Side-chain swaps in a minibinder modelled against a Mongoliibacter ruber META domain-containing protein

Target sequence (possibly a single domain of the protein): MNACNTDEFEGCPLSYTVKTGDFDLTNSWAFVGFRTKGAGGIDFPPCDTYAGAAVTLGKVNLTFTQNPSSQENGFFEFAGASVVNSFTGSYRTFGNGRIEALNRLAITLIAGNEVLSNYENRYLQGLRNMESYRIQNNMLMIAFNGDLEEMIFVLIES

Starting binder, 70 residues: MSENKKSVKIQFYEKDGKSYALPVNKDGDKVEASLKDLDTGEIIASKDDEDALKEALKKLGFKQLKKKKQ

This is the structural model for those sequences.
């Protein structure tokens, strides 16, 4: 059993220093983890995600930009680093917190171990299936999976 | 005199099958710590002293999320 995969193990530190102020979606965000809405617990990235460094806020991240997408008119680019690989995708917003991503992502081809790759696949799939978002106190929550789950992000300290 | 230093630190808590965020805002000597329900955004408790709020939360059965669960 991997050290950081169970509820009983001490894992990576979980204190995030974040940028102050109110911000909109078009910022850089550090990924915190997944949650099921209405339930307790957060499914944080495996500790191996932070290998070789002190827990560094922002290793898994997401930046929404205003650069037009080359894939589809009316979409803009997002980009970031996942657990193992980097990615670029396309998104658009509709107002009132609705968001849509195109299914296609450009992803680098770095091989990770099974635990990291499984978590990465879940993260990238969450991004493909974004449904809505909300921003509260420097946190971004992106809902997916029929509004049952959220990805939690915090605004990265510059 | 003193540098006006602003910072935000966010930690996460769990109680009774629900998750909460604890942003701690510091603006020089002023501290605002407020526990928020991650589902509703509602402030459940707040104090101007981080350690006092954390101690009260501990007495009320909140557990800080340091890994997957505890």
């Amino acid at each position: 059993m991997n050290a950081c995969n169970t509820d009983e193990f001490e894992g990576c530190p979980l204190s995030y220093t974040v940028k102050t102020g109110d911000f909109d979606l078009t910022n850089s965000w550090a990924f915190v983890g997944f949650r099921t809405k209405g339930a307790g617990g957060i499914d944080f990235p495996p500790c191996d995600t932070y290998a070789g460094a002190a827990v560094t806020l922002g290793k898994v991240n997401l930046t929404f930009t205003q650069n037009p997408s080359s894939q589809e008119n009316g979409f803009f680019e997002f980009a970031g680093a996942s657990v193992v690989n980097s990615f670029t995708g396309s998104y658009r917003t509709f107002g009132n917190g609705r968001i849509e991503a195109l299914n296609r992502l450009a992803i680098t081809l770095i091989a990770g171990n099974e635990v990291l790759s499984n978590y990465e696949n879940r993260y990238l799939q969450g991004l493909r299936n974004m449904e809505s978002y909300r921003i509260q106190n420097n946190m971004l929550m992106i809902a997916f999976n029929g509004d049952l789950e959220e990805m939690i992000f915090v605004l990265i300290e510059s | 005199m003193s540098e006006n230093k602003k910072s935000v630190k966010i930690q996460f808590y769990e109680k009774d099958g629900k998750s909460y965020a604890l942003p701690v805002n510091k603006d020089g000597d002023k501290v605002e710590a407020s526990l928020k329900d991650l589902d509703t955004g509602e402030i459940i408790a707040s104090k101007d002293d981080e350690d006092a709020l954390k101690e009260a939360l501990k007495k009320l059965g909140f557990k800080q999320l340091k890994k997957k669960k505890q």

In the starting model, the binder's first strand ran along target residues Ser15 to Val18 and placed Phe12 among hydrophobic target side chains, including Val32, Ile42, Met139 and Ile152. Other parts of the binder met target Arg35, the target loop from Gly38 to Phe44, and the region around target Arg134 and Asn137. All structures and binding outcomes described here were computational predictions, and none was measured. Each mutant was made from, and compared with, the best design up to that point, called the working design.

1. The first mutant combined E14T and L38E. Binder Glu14 had rested on target Gly40 and hydrogen-bonded to the backbone of target Gly41, while binder Leu38 lay against target Arg35 and Met139. There was reason to expect that the pair made binding much weaker. No reliable pose emerged. A shorter residue at 14 and a charge beside the target's methionine were both possible causes.

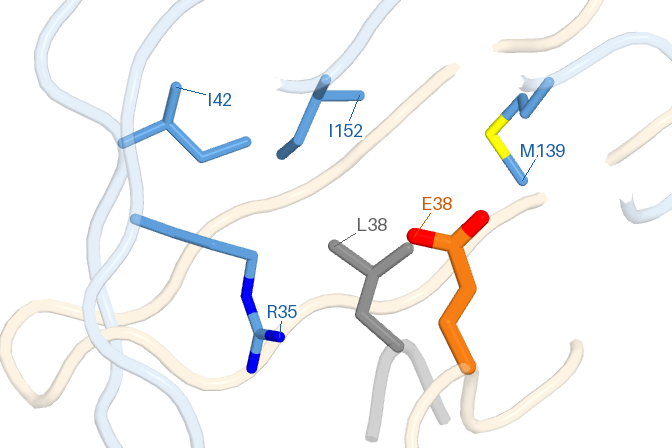
L38E, overlaid on the earlier pose near target Arg35, Ile42, Met139 and Ile152, with the old side chain gray, the new one orange and target residues blue. Dashes in these pictures mark polar contacts in a single prediction; the discussion ignores those that don't recur across predictions.

2. I10Y was paired with K67E. Binder Ile10, in the first strand, had made a backbone hydrogen bond with target Tyr16 and touched target Val18 and Met139; binder Lys67, in the C-terminal tail, had leaned on target Glu10. Introducing these swaps decreased the predicted affinity, and the placement of the binder became uncertain. Tyrosine may have crowded the strand contact, or the new carboxylate may have been repelled by the target's glutamate.

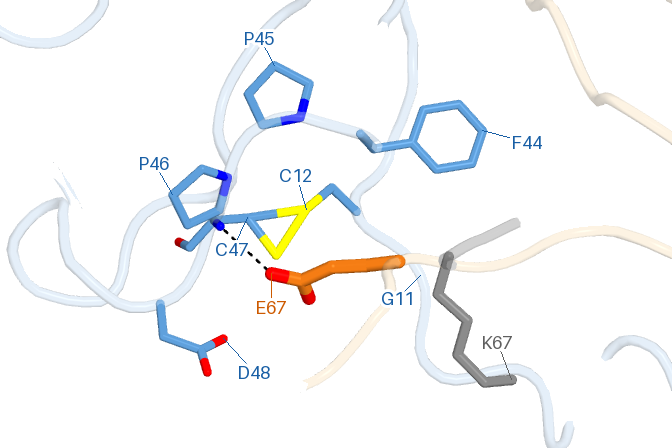
K67E with target Gly11, Cys12, Phe44, Pro46 and Asp48.

3. L38T was made alone, replacing the binder loop leucine that touched target Arg35 and Met139 and bonded through the backbone to target Arg134. Once it was made, the binder was predicted to grip the target far more loosely than the working design did. Although no dependable pose was available, the result suggested that a small, polar side chain suited this partly hydrophobic surface poorly.

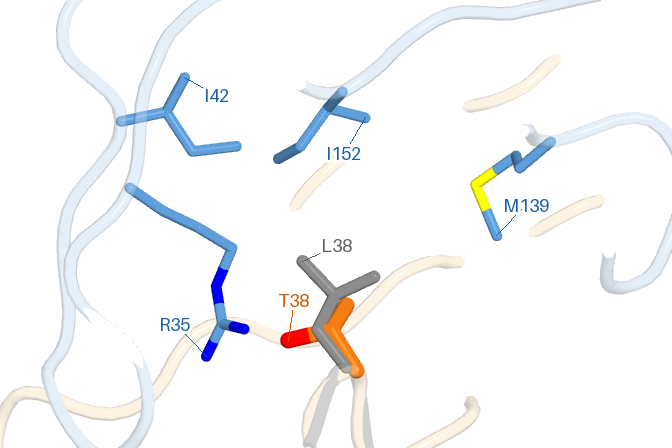
L38T, overlaid on the earlier pose, with target Arg35, Ile42, Met139 and Ile152.

4. F12V replaced the binder's aromatic ring that had sat among target Tyr16, Val32, Ile42, Met139 and Ile152. The swap greatly weakened computed binding and left the pose in doubt. Valine is also hydrophobic, so the likely problem was size and shape: it could not fill the space that the ring had occupied.

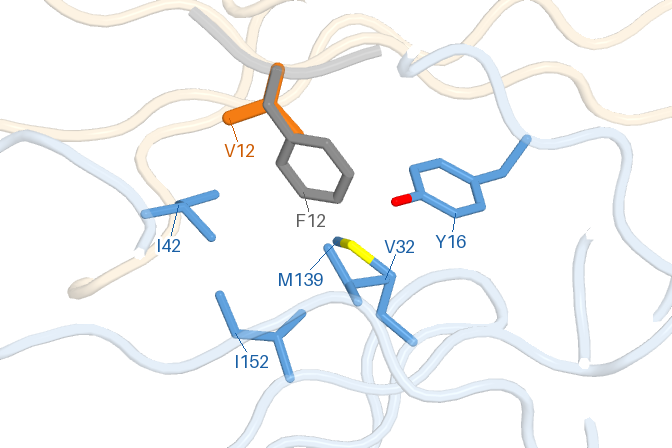
F12V, overlaid on the earlier pose, among target Tyr16, Val32, Ile42, Met139 and Ile152.

5. E14L exchanged the binder glutamate beside target Gly40 and Gly41 for a nonpolar residue. Weaker binding was to be expected from this mutant, which could not be placed with confidence. Leucine cannot hydrogen-bond through its side chain, so it presumably gave up the link to the backbone of target Gly41, and the glycine loop offered little hydrophobic surface in return.

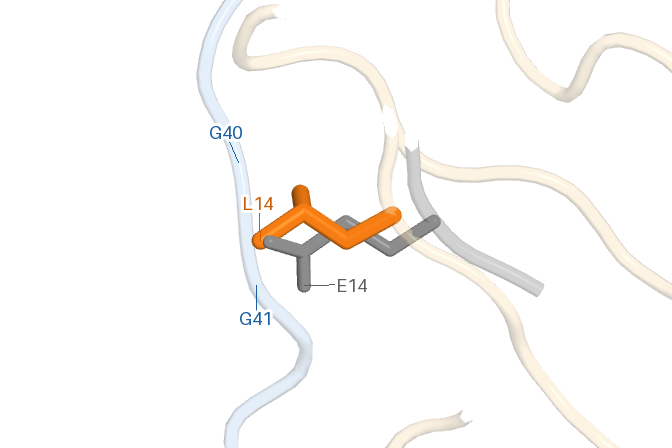
E14L beside target Gly40 and Gly41.

6. Q11S and D39S were made together. Binder Gln11 had lain against target Ser15; binder Asp39 had formed a salt bridge with target Arg35 and a hydrogen bond to the backbone of target Gly38. Introducing the serines sharply decreased the modelled affinity, with no trustworthy pose. Loss of the charge opposite the arginine was a plausible cause, although the shortening at position 11 could not be excluded.

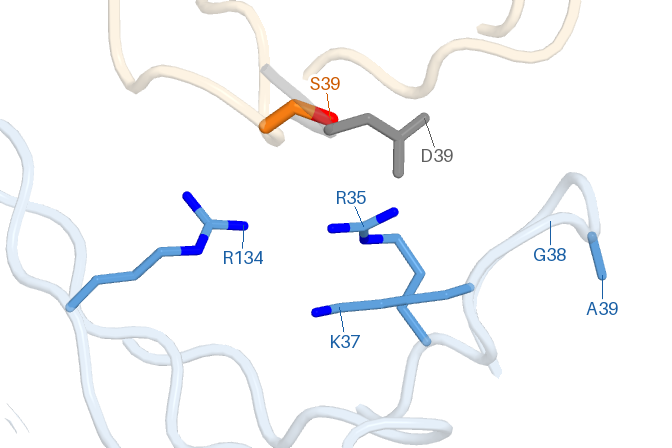
D39S with target Arg35, Lys37, Gly38, Ala39 and Arg134.

7. I10V accompanied F12V, trimming the binder side chains that met target Val18 and Met139 and the hydrophobic cluster around target Ile42. With both in place, the binder was expected to hold the target far more loosely, and its pose was unresolved. F12V alone had already produced a large predicted loss, so little could be learned about valine at position 10.

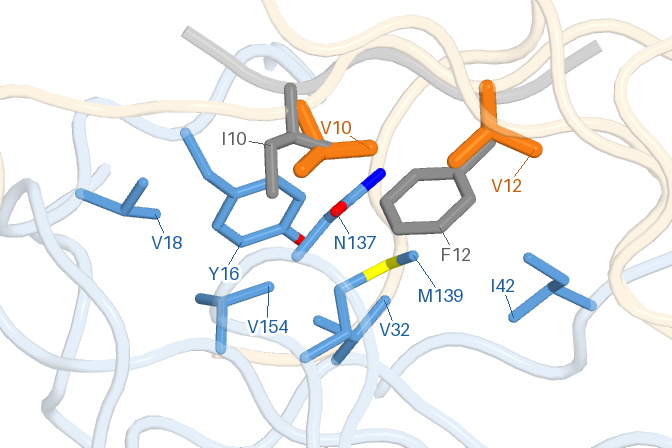
I10V and F12V, overlaid on the earlier pose, with target Tyr16, Val18, Val32, Ile42 and Met139.

8. L38W was combined with L65R. Binder Leu38 had contacted target Arg35 and Met139, and binder Leu65 had covered target Gly41, Ile42 and Phe44. The pair markedly weakened predicted binding and yielded no convincing pose. Tryptophan may have been too bulky for its site, while arginine would have brought a charge onto a nonpolar patch; either could have been responsible.

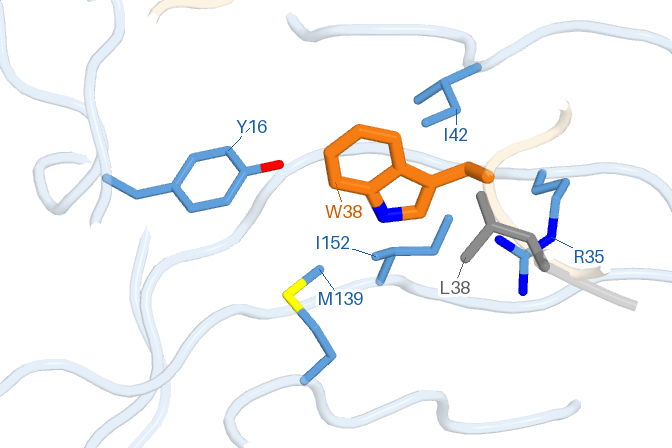
L38W with target Tyr16, Arg35, Ile42, Met139 and Ile152.

9. E14F was joined by K68R. Binder Glu14 had bonded to the backbone of target Gly41, whereas binder Lys68 had only grazed target Ile42. The calculations gave reason to expect weaker binding, without settling on a pose. Since the lysine swap was conservative and E14L had fared similarly, the missing glutamate was the likelier cause.

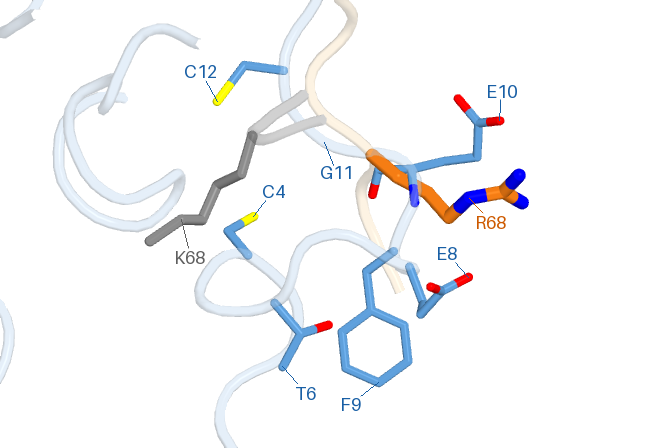
K68R, overlaid on the earlier pose, near target Glu8, Phe9, Glu10, Gly11 and Cys12.

10. V8M lengthened a side chain in the binder's first strand, where Val8 had touched target Val18 and Thr20 and shared a backbone hydrogen bond with the former. Introducing it increased the predicted affinity, and this mutant became the working design. Met8 kept the backbone bond and the contact with target Val18, but exchanged target Thr20 for Asn137 and Asn138. The longer, flexible chain probably helped by reaching this neighbouring loop. Farther away, binder Gln70 came to rest on target Pro46.

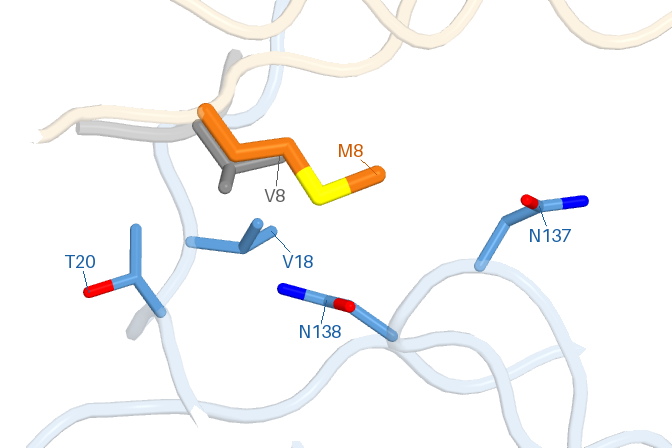
V8M with target Val18, Thr20, Asn137 and Asn138.

11. K67G and K69L altered the binder's tail. In the current working design, binder Lys67 lay against target Cys12, Leu14, Phe44 and Tyr50, and binder Lys69 just brushed target Cys47. Once both swaps were made, the binder was predicted to grip more tightly, and both were carried forward. Gly67 formed a backbone hydrogen bond with target Cys12, and Leu69 settled on target Gly11 and Cys47. Binder Lys68 gained a backbone bond to target Cys47, binder Phe12 reached target Phe44, and binder Lys66 shifted from target Leu14 to Gly11. Binder Lys36 and Gln70 lost their packing against target Asn137 and Pro46, respectively. Glycine may have let the tail lie closer while leucine added nonpolar contact, but their contributions were not separated.

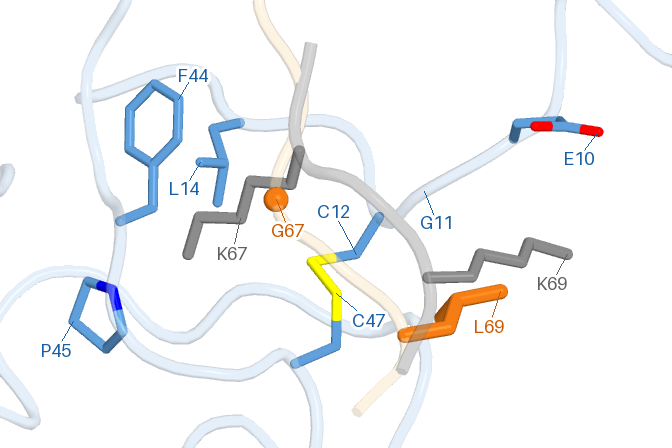
K67G and K69L with target Gly11, Cys12, Leu14, Phe44 and Cys47.

12. P23I was paired with K66F. Binder Pro23, in the second strand, had made no consistent contact with the target, and binder Lys66 had touched target Gly11. The swaps strengthened modelled binding and entered the working design together. Ile23 met target Asn137, and Phe66 spread across target Phe9, Gly11, Cys12 and Pro13. The ring seemed well suited to this largely nonpolar loop, though isoleucine, which favors strands more than proline does, may also have contributed.

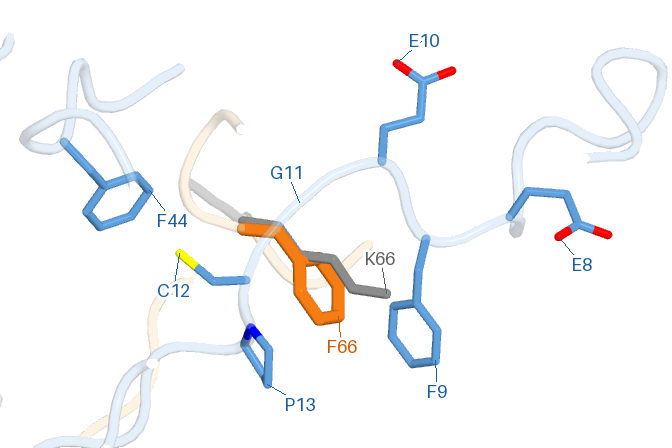
K66F with target Phe9, Gly11, Cys12 and Pro13.

13. E14H and K68W replaced the binder glutamate at target Gly40 and Gly41 and the binder lysine whose backbone now bonded to target Cys47. There was reason to expect much weaker binding, and no pose could be trusted. Histidine may not have reproduced the glutamate's hydrogen bond, and tryptophan may have disturbed the seating of the tail.

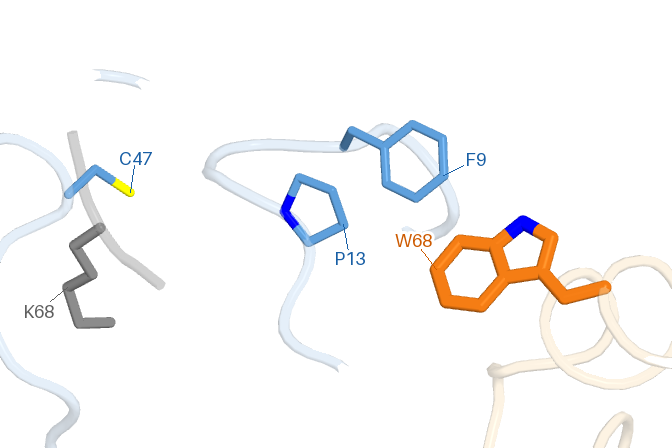
K68W, overlaid on the earlier pose, with target Phe9, Pro13 and Cys47.

14. I10L and E14D were both conservative swaps, at the binder residues contacting target Val18 and Met139 and target Gly40 and Gly41, respectively. Introducing them greatly decreased the computed affinity and left the pose uncertain. Aspartate kept the charge but was shorter, which hinted that reach mattered at position 14, although leucine's different branching may have shared in the loss.

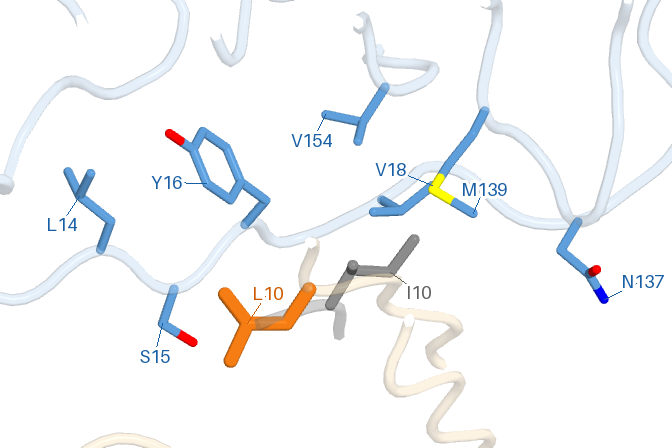
I10L, overlaid on the earlier pose, with target Tyr16, Val18, Met139 and Val154.

15. I10L was next combined with K36R. Binder Ile10 had touched target Val18 and Met139; binder Lys36, in the third strand, had lain on target Gln136 and hydrogen-bonded to target Asn137. With these swaps, the binder was expected to grip more loosely than the working design. Leu10 retained the isoleucine's contacts and added target Val154, while Arg36 kept the hydrogen bond and packed against target Asn137 instead of Gln136. These contacts did not account for the decline.

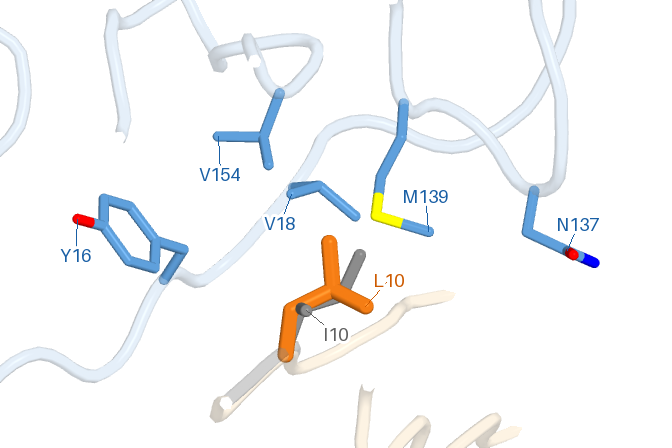
I10L with target Tyr16, Val18, Asn137, Met139 and Val154.

16. K36M was made with G41D. Binder Lys36 had engaged target Gln136 and Asn137, and binder Gly41, in a loop, had scarcely reached target Gln136. The pair strengthened predicted binding and was adopted into the working design. Met36 gave up the hydrogen bond but lay against target Gln136 and Met139. Asp41 touched target Gln136 and formed a salt bridge with target Arg134, and binder Gln70 gained contact with target Val115. Added nonpolar packing and the new charge pair were both credible explanations, and neither was tested alone.

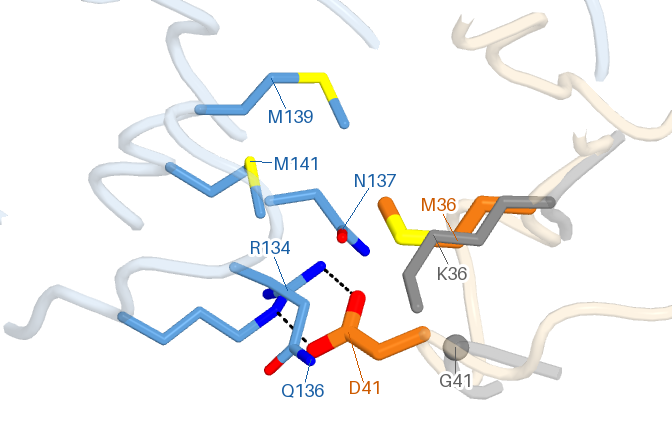
K36M and G41D with target Arg134, Gln136, Asn137 and Met139.

17. K18R accompanied L38V. Binder Lys18 had only skimmed target Ala39 and Gly40; binder Leu38 now packed against target Arg35, with backbone hydrogen bonds to it and to target Arg134. Binding was expected to be neither appreciably stronger nor weaker, and the working design was kept. Arg18 remained peripheral. Val38 preserved the packing and the bond to target Arg134, though not the bond to target Arg35, and binder Gln70 left target Val115. Because valine resembles threonine in shape, the contrast with L38T suggested that nonpolar character mattered more than length here, with the caveat that the surrounding design had changed.

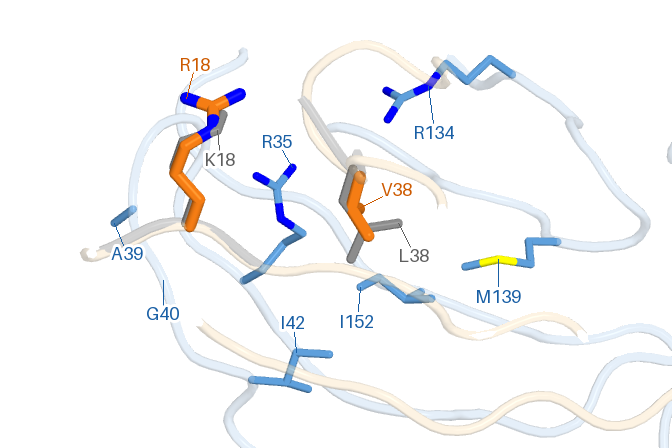
L38V and K18R with target Arg35, Ala39, Gly40, Ile42 and Arg134.

18. M8V restored the original residue in place of binder Met8, which had contacted target Val18, Asn137 and Asn138. Introducing it decreased the predicted affinity. Val8 kept the backbone bond and packing with target Val18 but returned to target Thr20, leaving the asparagines. This supported the inference that methionine's reach was useful, even after the other changes.

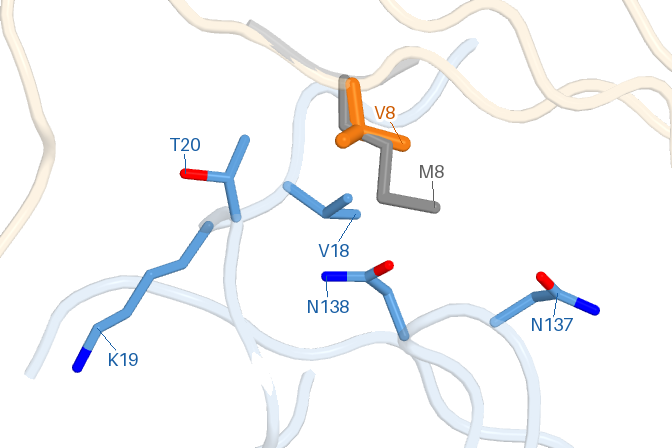
M8V with target Val18, Thr20, Asn137 and Asn138.

The best design overall was mutant 16, carrying V8M, P23I, K36M, G41D, K66F, K67G and K69L. Its interface was modelled with confidence, and it was predicted to bind far better than the starting design.

Final binder sequence: MSENKKSMKIQFYEKDGKSYALIVNKDGDKVEASLMDLDTDEIIASKDDEDALKEALKKLGFKQLFGKLQ

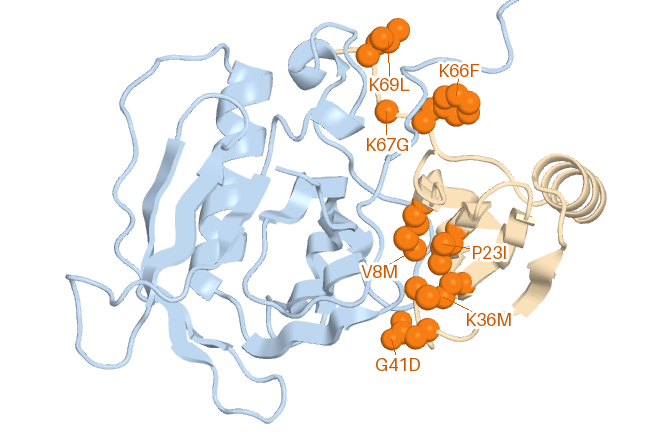
The final complex, with the target pale blue, the binder pale orange and side chains that differ from the start shown as orange spheres.

Taken together, the predictions favored a binder whose first strand paired with the backbone of target Tyr16 and Val18 and carried a large hydrophobic residue, phenylalanine at 12, into the cluster around target Val32, Ile42, Met139 and Ile152. Along that strand they favored methionine at 8, reaching target Asn137 and Asn138, and glutamate at 14, bonding to the backbone of target Gly41. Isoleucine at 10 was never bettered, though never varied alone. Binder position 38 appeared to need a moderately sized aliphatic residue, leucine or possibly valine.

On evidence from paired swaps, the predictions also favored aspartates at binder positions 39 and 41, facing target Arg35 and Arg134, and nonpolar residues at 23 and 36, beside target Gln136 to Met139. The preferred tail had leucine at 65, phenylalanine at 66, glycine at 67 and leucine at 69, with backbone bonds to target Cys12 and Cys47. The predictions argued most directly against shrinking binder Phe12 or Met8, placing a polar residue at 38, or replacing Glu14, and less certainly against tryptophan at 38 or 68, a charge at 65, or removing the charge at 39.